The target is a galacturonan-binding domain-containing protein of the wall-associated receptor kinase type, from the flowering-plant group Pentapetalae; the sequence may be just one domain of it.

Target sequence: MGGIPVHTVLIANTCVNGCVISNIHVACGKFSSVLLIDPTKFKRLEYNDCLVNGGRPLANGAVISFKYVNSFRYDLSVSKVVCD

Starting nanobody, numbered sequentially along the chain: QVQLVESGGGLVQPGGSLRLSCAASGFTISDYNMGWYRQAPGKQRELVARFYKDGRTKYADSVKGRFTISGDNAKNTVYLQMNSLKPEDTAVYYCNANTGRYVSIDGDYFYWGQGTQVTVSS

In silico complex, binder last:
Amino acid sequence: MGGIPVHTVLIANTCVNGCVISNIHVACGKFSSVLLIDPTKFKRLEYNDCLVNGGRPLANGAVISFKYVNSFRYDLSVSKVVCD
Amino acid sequence: QVQLVESGGGLVQPGGSLRLSCAASGFTISDYNMGWYRQAPGKQRELVARFYKDGRTKYADSVKGRFTISGDNAKNTVYLQMNSLKPEDTAVYYCNANTGRYVSIDGDYFYWGQGTQVTVSS
């Protein structure tokens, strides 16, 4: 993207007891991307709080992927989940 | 440095068999939940089989009875035996290692191989 790196992020439900997970939040710092990410997959709510899948359930074994464009590579970590 | 290397993919006719291997380095497979995923063109990556560190296995409904996941701790290698292959099984197959966290993101005890192509066609 004009010399700015593209990063691929893969997020998966790896829960060992077969649960469905929802309300997934990620600690994302001051996350930004030159090109918009589909907000139904990943969006920043506020500083250091990003929402995955719109908070909707992610089935056991399902994988969500998206790409972001930034010279900085963010160290993303899960901050909140609900296991049902 | 963690690495997963898949091998054993190829072209096979419907009804045929293949055995995929995933050689792990930089960690011990018995400390992780291991798995095989697959991704067909234009589709999302999907779980095929899991091999939990406690020895339990789990399979996608579409492969039950045809595919078997197993591990060989001495060789630090996980296998996927694929029998009765169908054209629908055509995909790139990826080995995965995780520690059973609900959600993981790249490089945080959640690792992928580069993939091996399986093509089932007459």
């Amino acid at each position: 993207m004009g010399g700015i790196p593209v990063h691929t992020v893969l997020i998966a439900n790896t829960c060992v007891n077969g649960c469905v997970i929802s309300n997934i939040h990620v600690a994302c710092g001051k996350f930004s991307s030159v090109l918009l990410i589909d907000p139904t997959k990943f969006k920043r709510l506020e500083y250091n709080d990003c929402l995955v899948n719109g908070g909707r359930p992610l089935a056991n074994g399902a994988v969500i992927s998206f790409k972001y464009v930034n010279s900085f590579r963010y160290d993303l970590s899960v901050s909140k989940v609900v296991c049902d | 440095q963690v690495q997963l290397v898949e091998s054993g993919g190829g072209l096979v006719q419907p009804g045929g068999s293949l055995r995929l291997s995933c050689a792990a380095s930089g960690f011990t497979i018995s400390d992780y939940n291991m798995g095989w995923y697959r991704q067909a063109p234009g589709k999302q990556r999907e779980l095929v089989a899991r091999f939990y560190k406690d020895g339990r296995t789990k399979y996608a409904d579409s492969v039950k009875g045809r595919f078997t996941i197993s591990g060989d701790n001495a060789k630090n290698t996980v296998y996927l035996q694929m029998n009765s292959l169908k054209p629908e099984d055509t995909a790139v197959y990826y080995c995965n290692a995780n520690t059973g966290r609900y959600v993981s993101i790249d490089g945080d005890y959640f690792y992928w191989g580069q993939g091996t192509q399986v093509t089932v066609s007459s």

The site centred on the target strand from T8 to N13, the loop after it and neighbouring hydrophobic side chains. The nanobody met it mainly through CDR3, helped by CDR2 and the framework. All structures and binding outcomes here were predicted, not measured. Each mutant was made from, and compared with, the best design so far, called the baseline.

## Mutant 1: N33P and G100D

Binder N33 in CDR1 grazed target V16, and G100 in CDR3 grazed T14 to V16. In summary, N33P with G100D was a predicted setback. The mutant could not be placed reliably. Proline restricts the backbone and aspartate adds charge, and either might have been responsible.

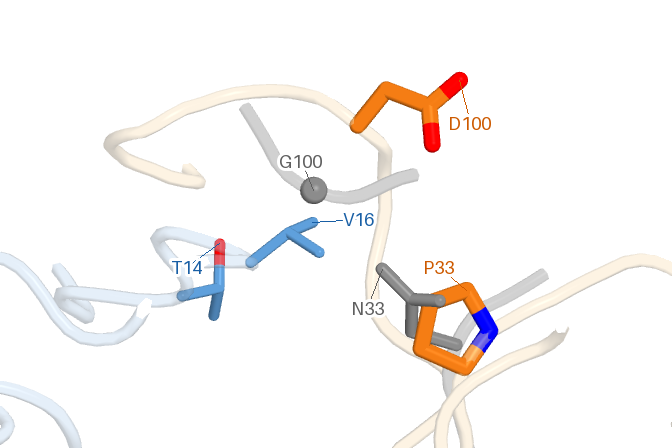
G100D and N33P near target T14 and V16, with old side chains gray, new ones orange and target residues blue. Dashes in these pictures mark polar contacts in a single prediction; a bond that most other predictions lack is treated as absent in the text.

## Mutant 2: D106L

Binder D106 in CDR3 lay just within reach of target L10. In the model, D106L seemed to hurt binding badly. No dependable pose emerged, suggesting that a hydrophobic neighbour was not enough to make leucine suitable.

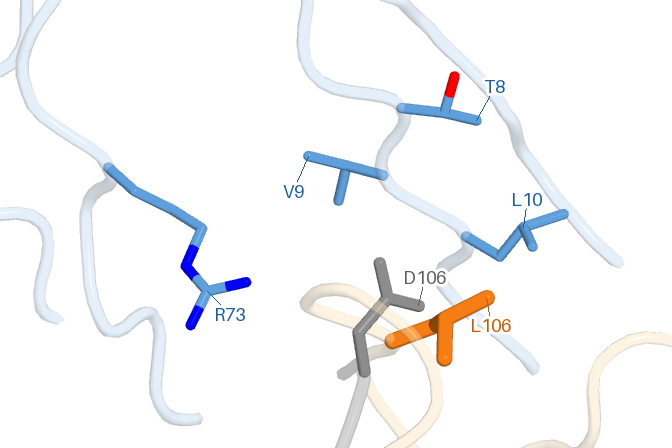
D106L beside target T8, V9, L10 and R73.

## Mutant 3: N33Y and Y102W

Binder N33 skimmed target V16, while CDR3's Y102 made a backbone hydrogen bond with T14 and lay against C15, C19, I21, V81 and C83. The N33Y/Y102W mutant showed poorer predicted binding. Its placement was uncertain, and either larger ring may have caused crowding.

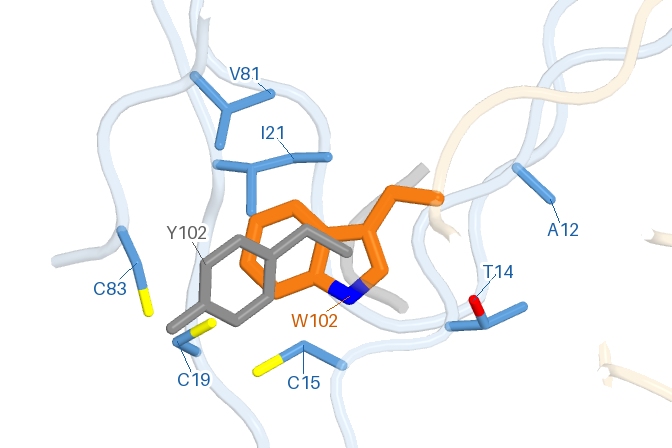
Y102W, laid onto the earlier pose, near target C15, C19, I21, V81 and C83.

## Mutant 4: G100S and D106T

Binder G100 and D106 had only glancing contacts, with target T14 to V16 and L10 respectively. Together, G100S and D106T greatly improved predicted binding, and both entered the baseline.

S100 remained peripheral, but T106 rested on V9 and hydrogen-bonded to the L10 backbone through both its backbone and its side chain. Binder I105 gained V9 and F110 gained L10, while R50 and Y102 lost contacts with C15. Threonine favors extended strands and may have secured this pairing, though its share could not be separated from serine's.

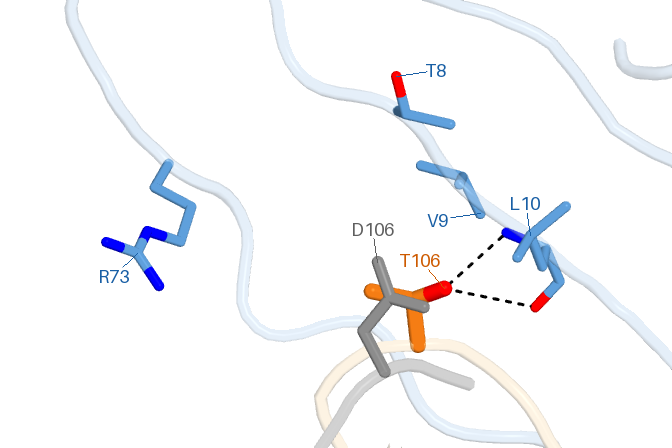
D106T beside target T8, V9, L10 and R73.

## Mutant 5: D108I

Binder D108 in CDR3 brushed target L76, S77 and V78. The prediction for D108I was sharply reduced binding. No trustworthy complex formed, an effect those faint contacts did not explain.

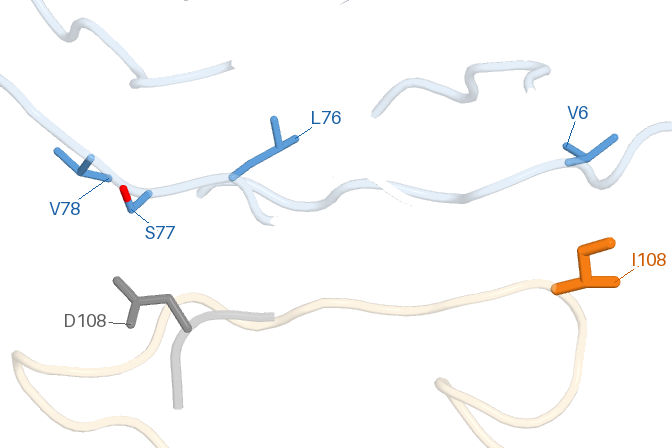
D108I, laid onto the earlier pose, near target V6, L76, S77 and V78.

## Mutant 6: Y52I

Binder Y52 in CDR2 leaned on target V16. Overall, Y52I was a predicted improvement and joined the baseline. Isoleucine kept that contact, and binder R50 regained its hydrogen bond to the C15 backbone. The smaller aliphatic group perhaps let CDR2 settle more comfortably against the loop.

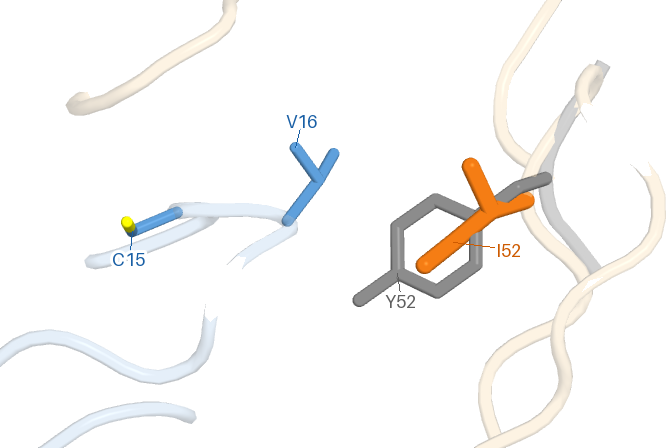
Y52I beside target C15 and V16.

## Mutant 7: R101F and S104L

In CDR3, R101 lightly met target T14 and C15, while S104 paired its backbone with A12 and both touched and hydrogen-bonded to T14. R101F with S104L appeared very damaging to predicted binding. The pose was unresolved. Losing the serine hydroxyl was one plausible cause, but neither change was isolated.

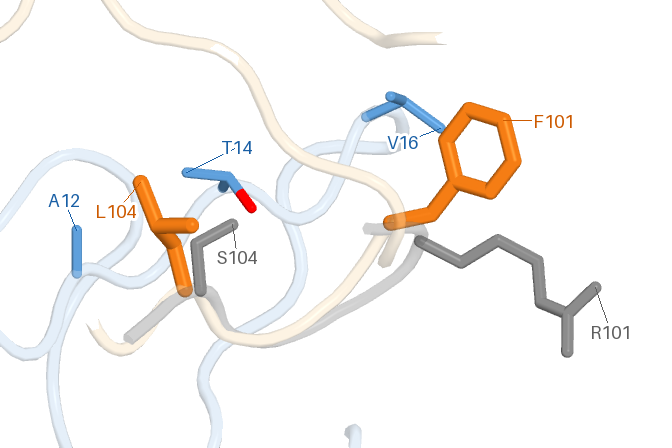
S104L and R101F near target A12, T14 and V16.

## Mutant 8: T106A

Binder T106 touched target V9 and hydrogen-bonded to the L10 backbone. The T106A mutant showed much poorer predicted binding. It had no reliable pose. Alanine can still pair through its backbone, so the threonine side chain itself probably mattered.

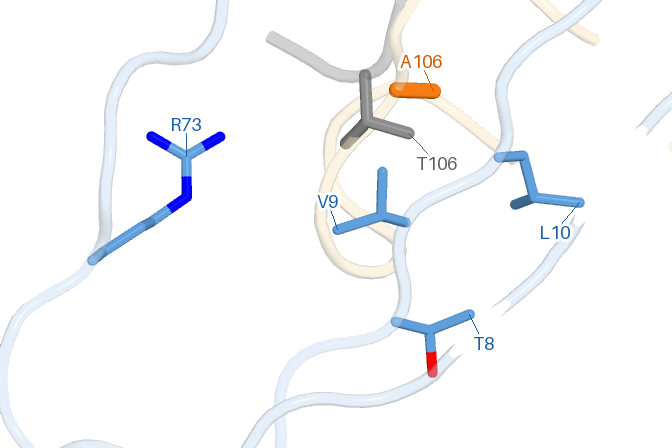
T106A beside target T8, V9, L10 and R73.

## Mutant 9: R56Y

Binder R56 in CDR2 skirted target V16 and N17. Relative to the baseline, R56Y cut predicted binding severely. Tyrosine found no lasting contact, and framework L47 lost its backbone hydrogen bond with target G61. The binder may have shifted, though the cause was unclear.

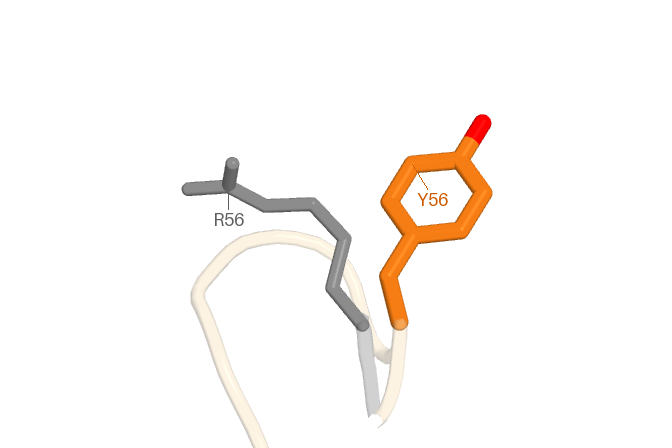
R56Y, with the old binder laid onto the new pose and no target residue close enough to draw.

## Mutant 10: F110Y

Binder F110 in CDR3 covered target L10 and A12. The computed call on F110Y was a large loss of binding. Its position on the target was uncertain. The added hydroxyl may have been unwelcome on this nonpolar patch.

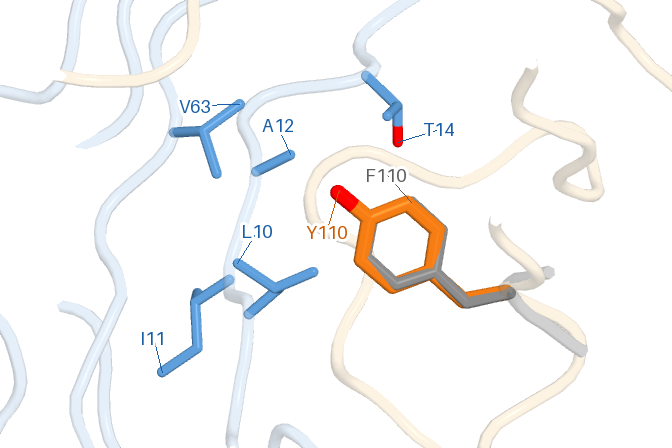
F110Y near target L10, I11, A12, T14 and V63.

## Mutant 11: T106K

Binder T106 held the target strand at V9 and L10. In sum, T106K was a major predicted setback. No convincing pose was found. Long, charged lysine presumably could not replace a short hydroxyl-bearing side chain next to the backbone.

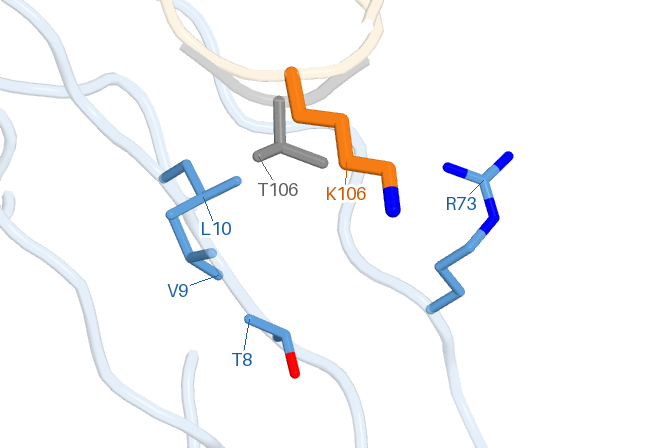
T106K beside target T8, V9, L10 and R73.

## Mutant 12: S104D

Binder S104 hydrogen-bonded to target T14 and the A12 backbone. S104D seemed to hurt modelled binding greatly. Aspartate kept the A12 pairing and still touched T14, but lost the hydrogen bond to it. Binder V103 also lost I24 and V81, and F110 lost L10. The larger, charged group probably unsettled neighbouring CDR3 residues.

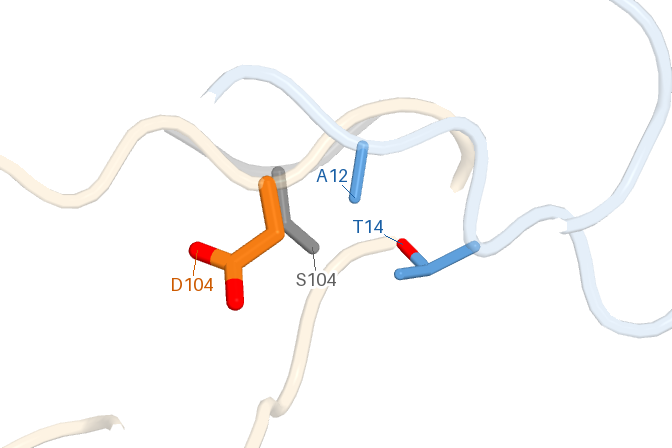
S104D beside target A12 and T14.

## Mutant 13: K58N

Binder K58 in CDR2 only just reached target G18. The K58N mutant showed better predicted binding and became the baseline. Asparagine merely grazed V16, so the contacts did not explain the gain.

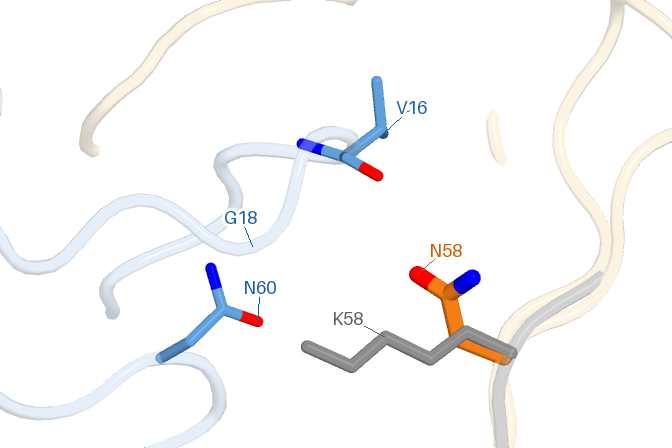
K58N near target V16, G18 and N60.

## Mutant 14: N58L

Binder N58 made slight contact with target V16. Against the baseline, N58L reduced predicted binding. Leucine engaged V16 no more firmly, although binder R56 gained a hydrogen bond to its backbone. With lysine and leucine both trailing asparagine, this edge position seemed to prefer a short polar group.

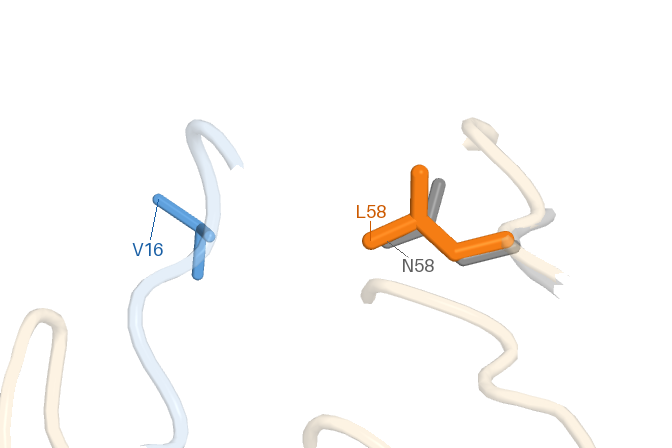
N58L beside target V16.

## Mutant 15: N33M

Binder N33 sat at the fringe of target V16. The prediction for N33M was far weaker binding. Methionine did pack against V16, and binder R50, S100 and R101 gained hydrogen bonds to the loop backbone. However, R50 lost its bonds to N13 and N60, and R56 its bond to N17. The new packing apparently came at the expense of the CDR2 polar network.

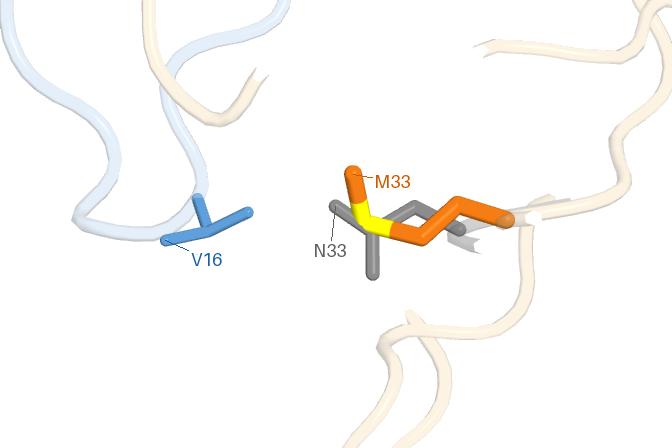
N33M beside target V16.

## Mutant 16: S104G and D108F

Binder S104 bonded to target A12 and T14, while D108 skimmed L76 and S77. Taken together, S104G and D108F were a severe predicted setback. The complex was poorly defined. Either the lost hydroxyl or another hydrophobic replacement at 108 could have been responsible.

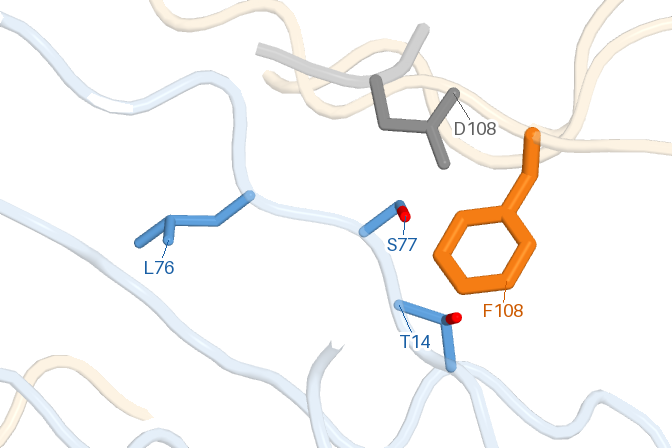
D108F, laid onto the earlier pose, near target T14, L76 and S77.

## Mutant 17: N33F and I105F

Binder N33 grazed target V16, whereas CDR3's I105 nestled among V9, I11, V26, L76, S77 and V78. N33F with I105F seemed to harm predicted binding heavily. No firm pose emerged. Phenylalanine may have overfilled the pocket, but enlarging residue 33 had already been costly by itself.

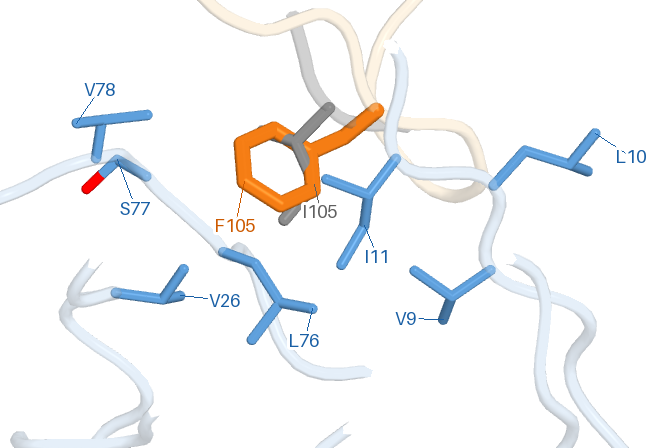
I105F among target V9, I11, V26, L76, S77 and V78.

## Mutant 18: F110Y

F110Y was tried on the baseline that now included N58, where binder F110 still covered target L10 and A12. This mutant showed much poorer predicted binding. Tyrosine kept both contacts, while binder Y102 gained C19 and a backbone hydrogen bond to T14, and R101 lost its bond to T14. These small shifts hardly explained the loss, but the hydroxyl had now been disfavored twice.

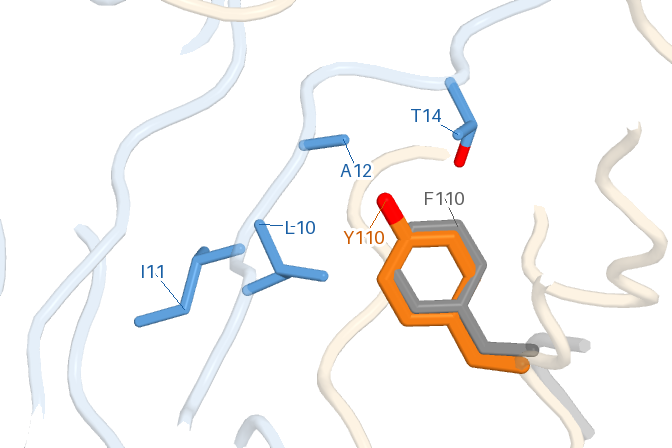
F110Y beside target L10, I11, A12 and T14.

## Mutant 19: V103M and T106I

Binder V103 in CDR3 fitted against target I21, I24, V78 and V81, and T106 held V9 and L10. Together, V103M and T106I greatly reduced predicted binding.

M103 reached I11 and bonded to T14 through its backbone, but lost V81. I106 kept only the backbone pairing with L10. Binder S104 lost T14, and Y102 lost C15. The missing threonine hydroxyl fitted earlier results at 106, though methionine may also have displaced the loop.

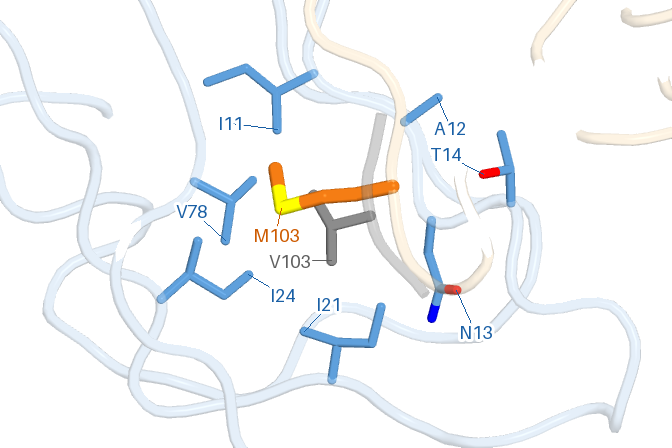
V103M among target I11, T14, I21, I24 and V78.

## The best design

Mutant 13, carrying Y52I, K58N, G100S and D106T, was the best overall. Its predicted binding was far better than that of the starting design, and its interface was modelled with confidence.

Final sequence: QVQLVESGGGLVQPGGSLRLSCAASGFTISDYNMGWYRQAPGKQRELVARFIKDGRTNYADSVKGRFTISGDNAKNTVYLQMNSLKPEDTAVYYCNANTSRYVSITGDYFYWGQGTQVTVSS

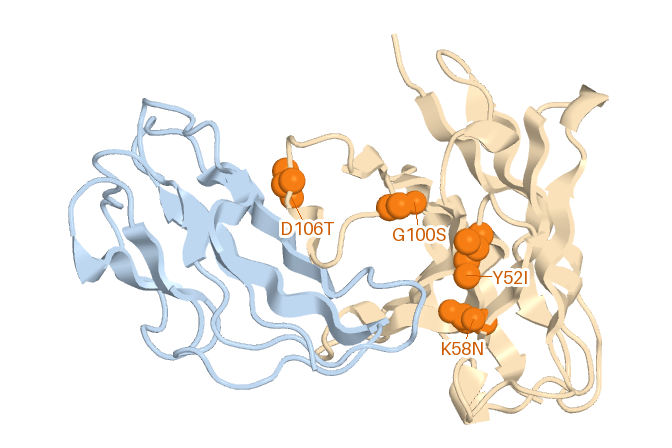
The final complex, with the target pale blue, the binder pale orange and the changed side chains as orange spheres.

The predictions favored a CDR3 that paired with the target backbone from L10 to C15, with small hydroxyl-bearing residues at binder positions 104 and 106. Between and around them, Y102, V103 and I105 covered the hydrophobic surface formed by target I11, I21, I24, V26, V78 and V81, although none was changed alone. Target L10 and A12 suited phenylalanine at binder position 110, with W112 alongside.

In CDR2, the predictions favored aliphatic I52 against target V16 and a short polar residue at 58. They retained R50 bonding to N13, C15 and N60, and R56 bonding to N17, while framework Y37, R45 and L47 lay against target V63 and G61. They argued against bulk at binder position 33, charge at 104, anything tried other than threonine at 106, hydrophobic residues at 108, and tyrosine at 56 or 110.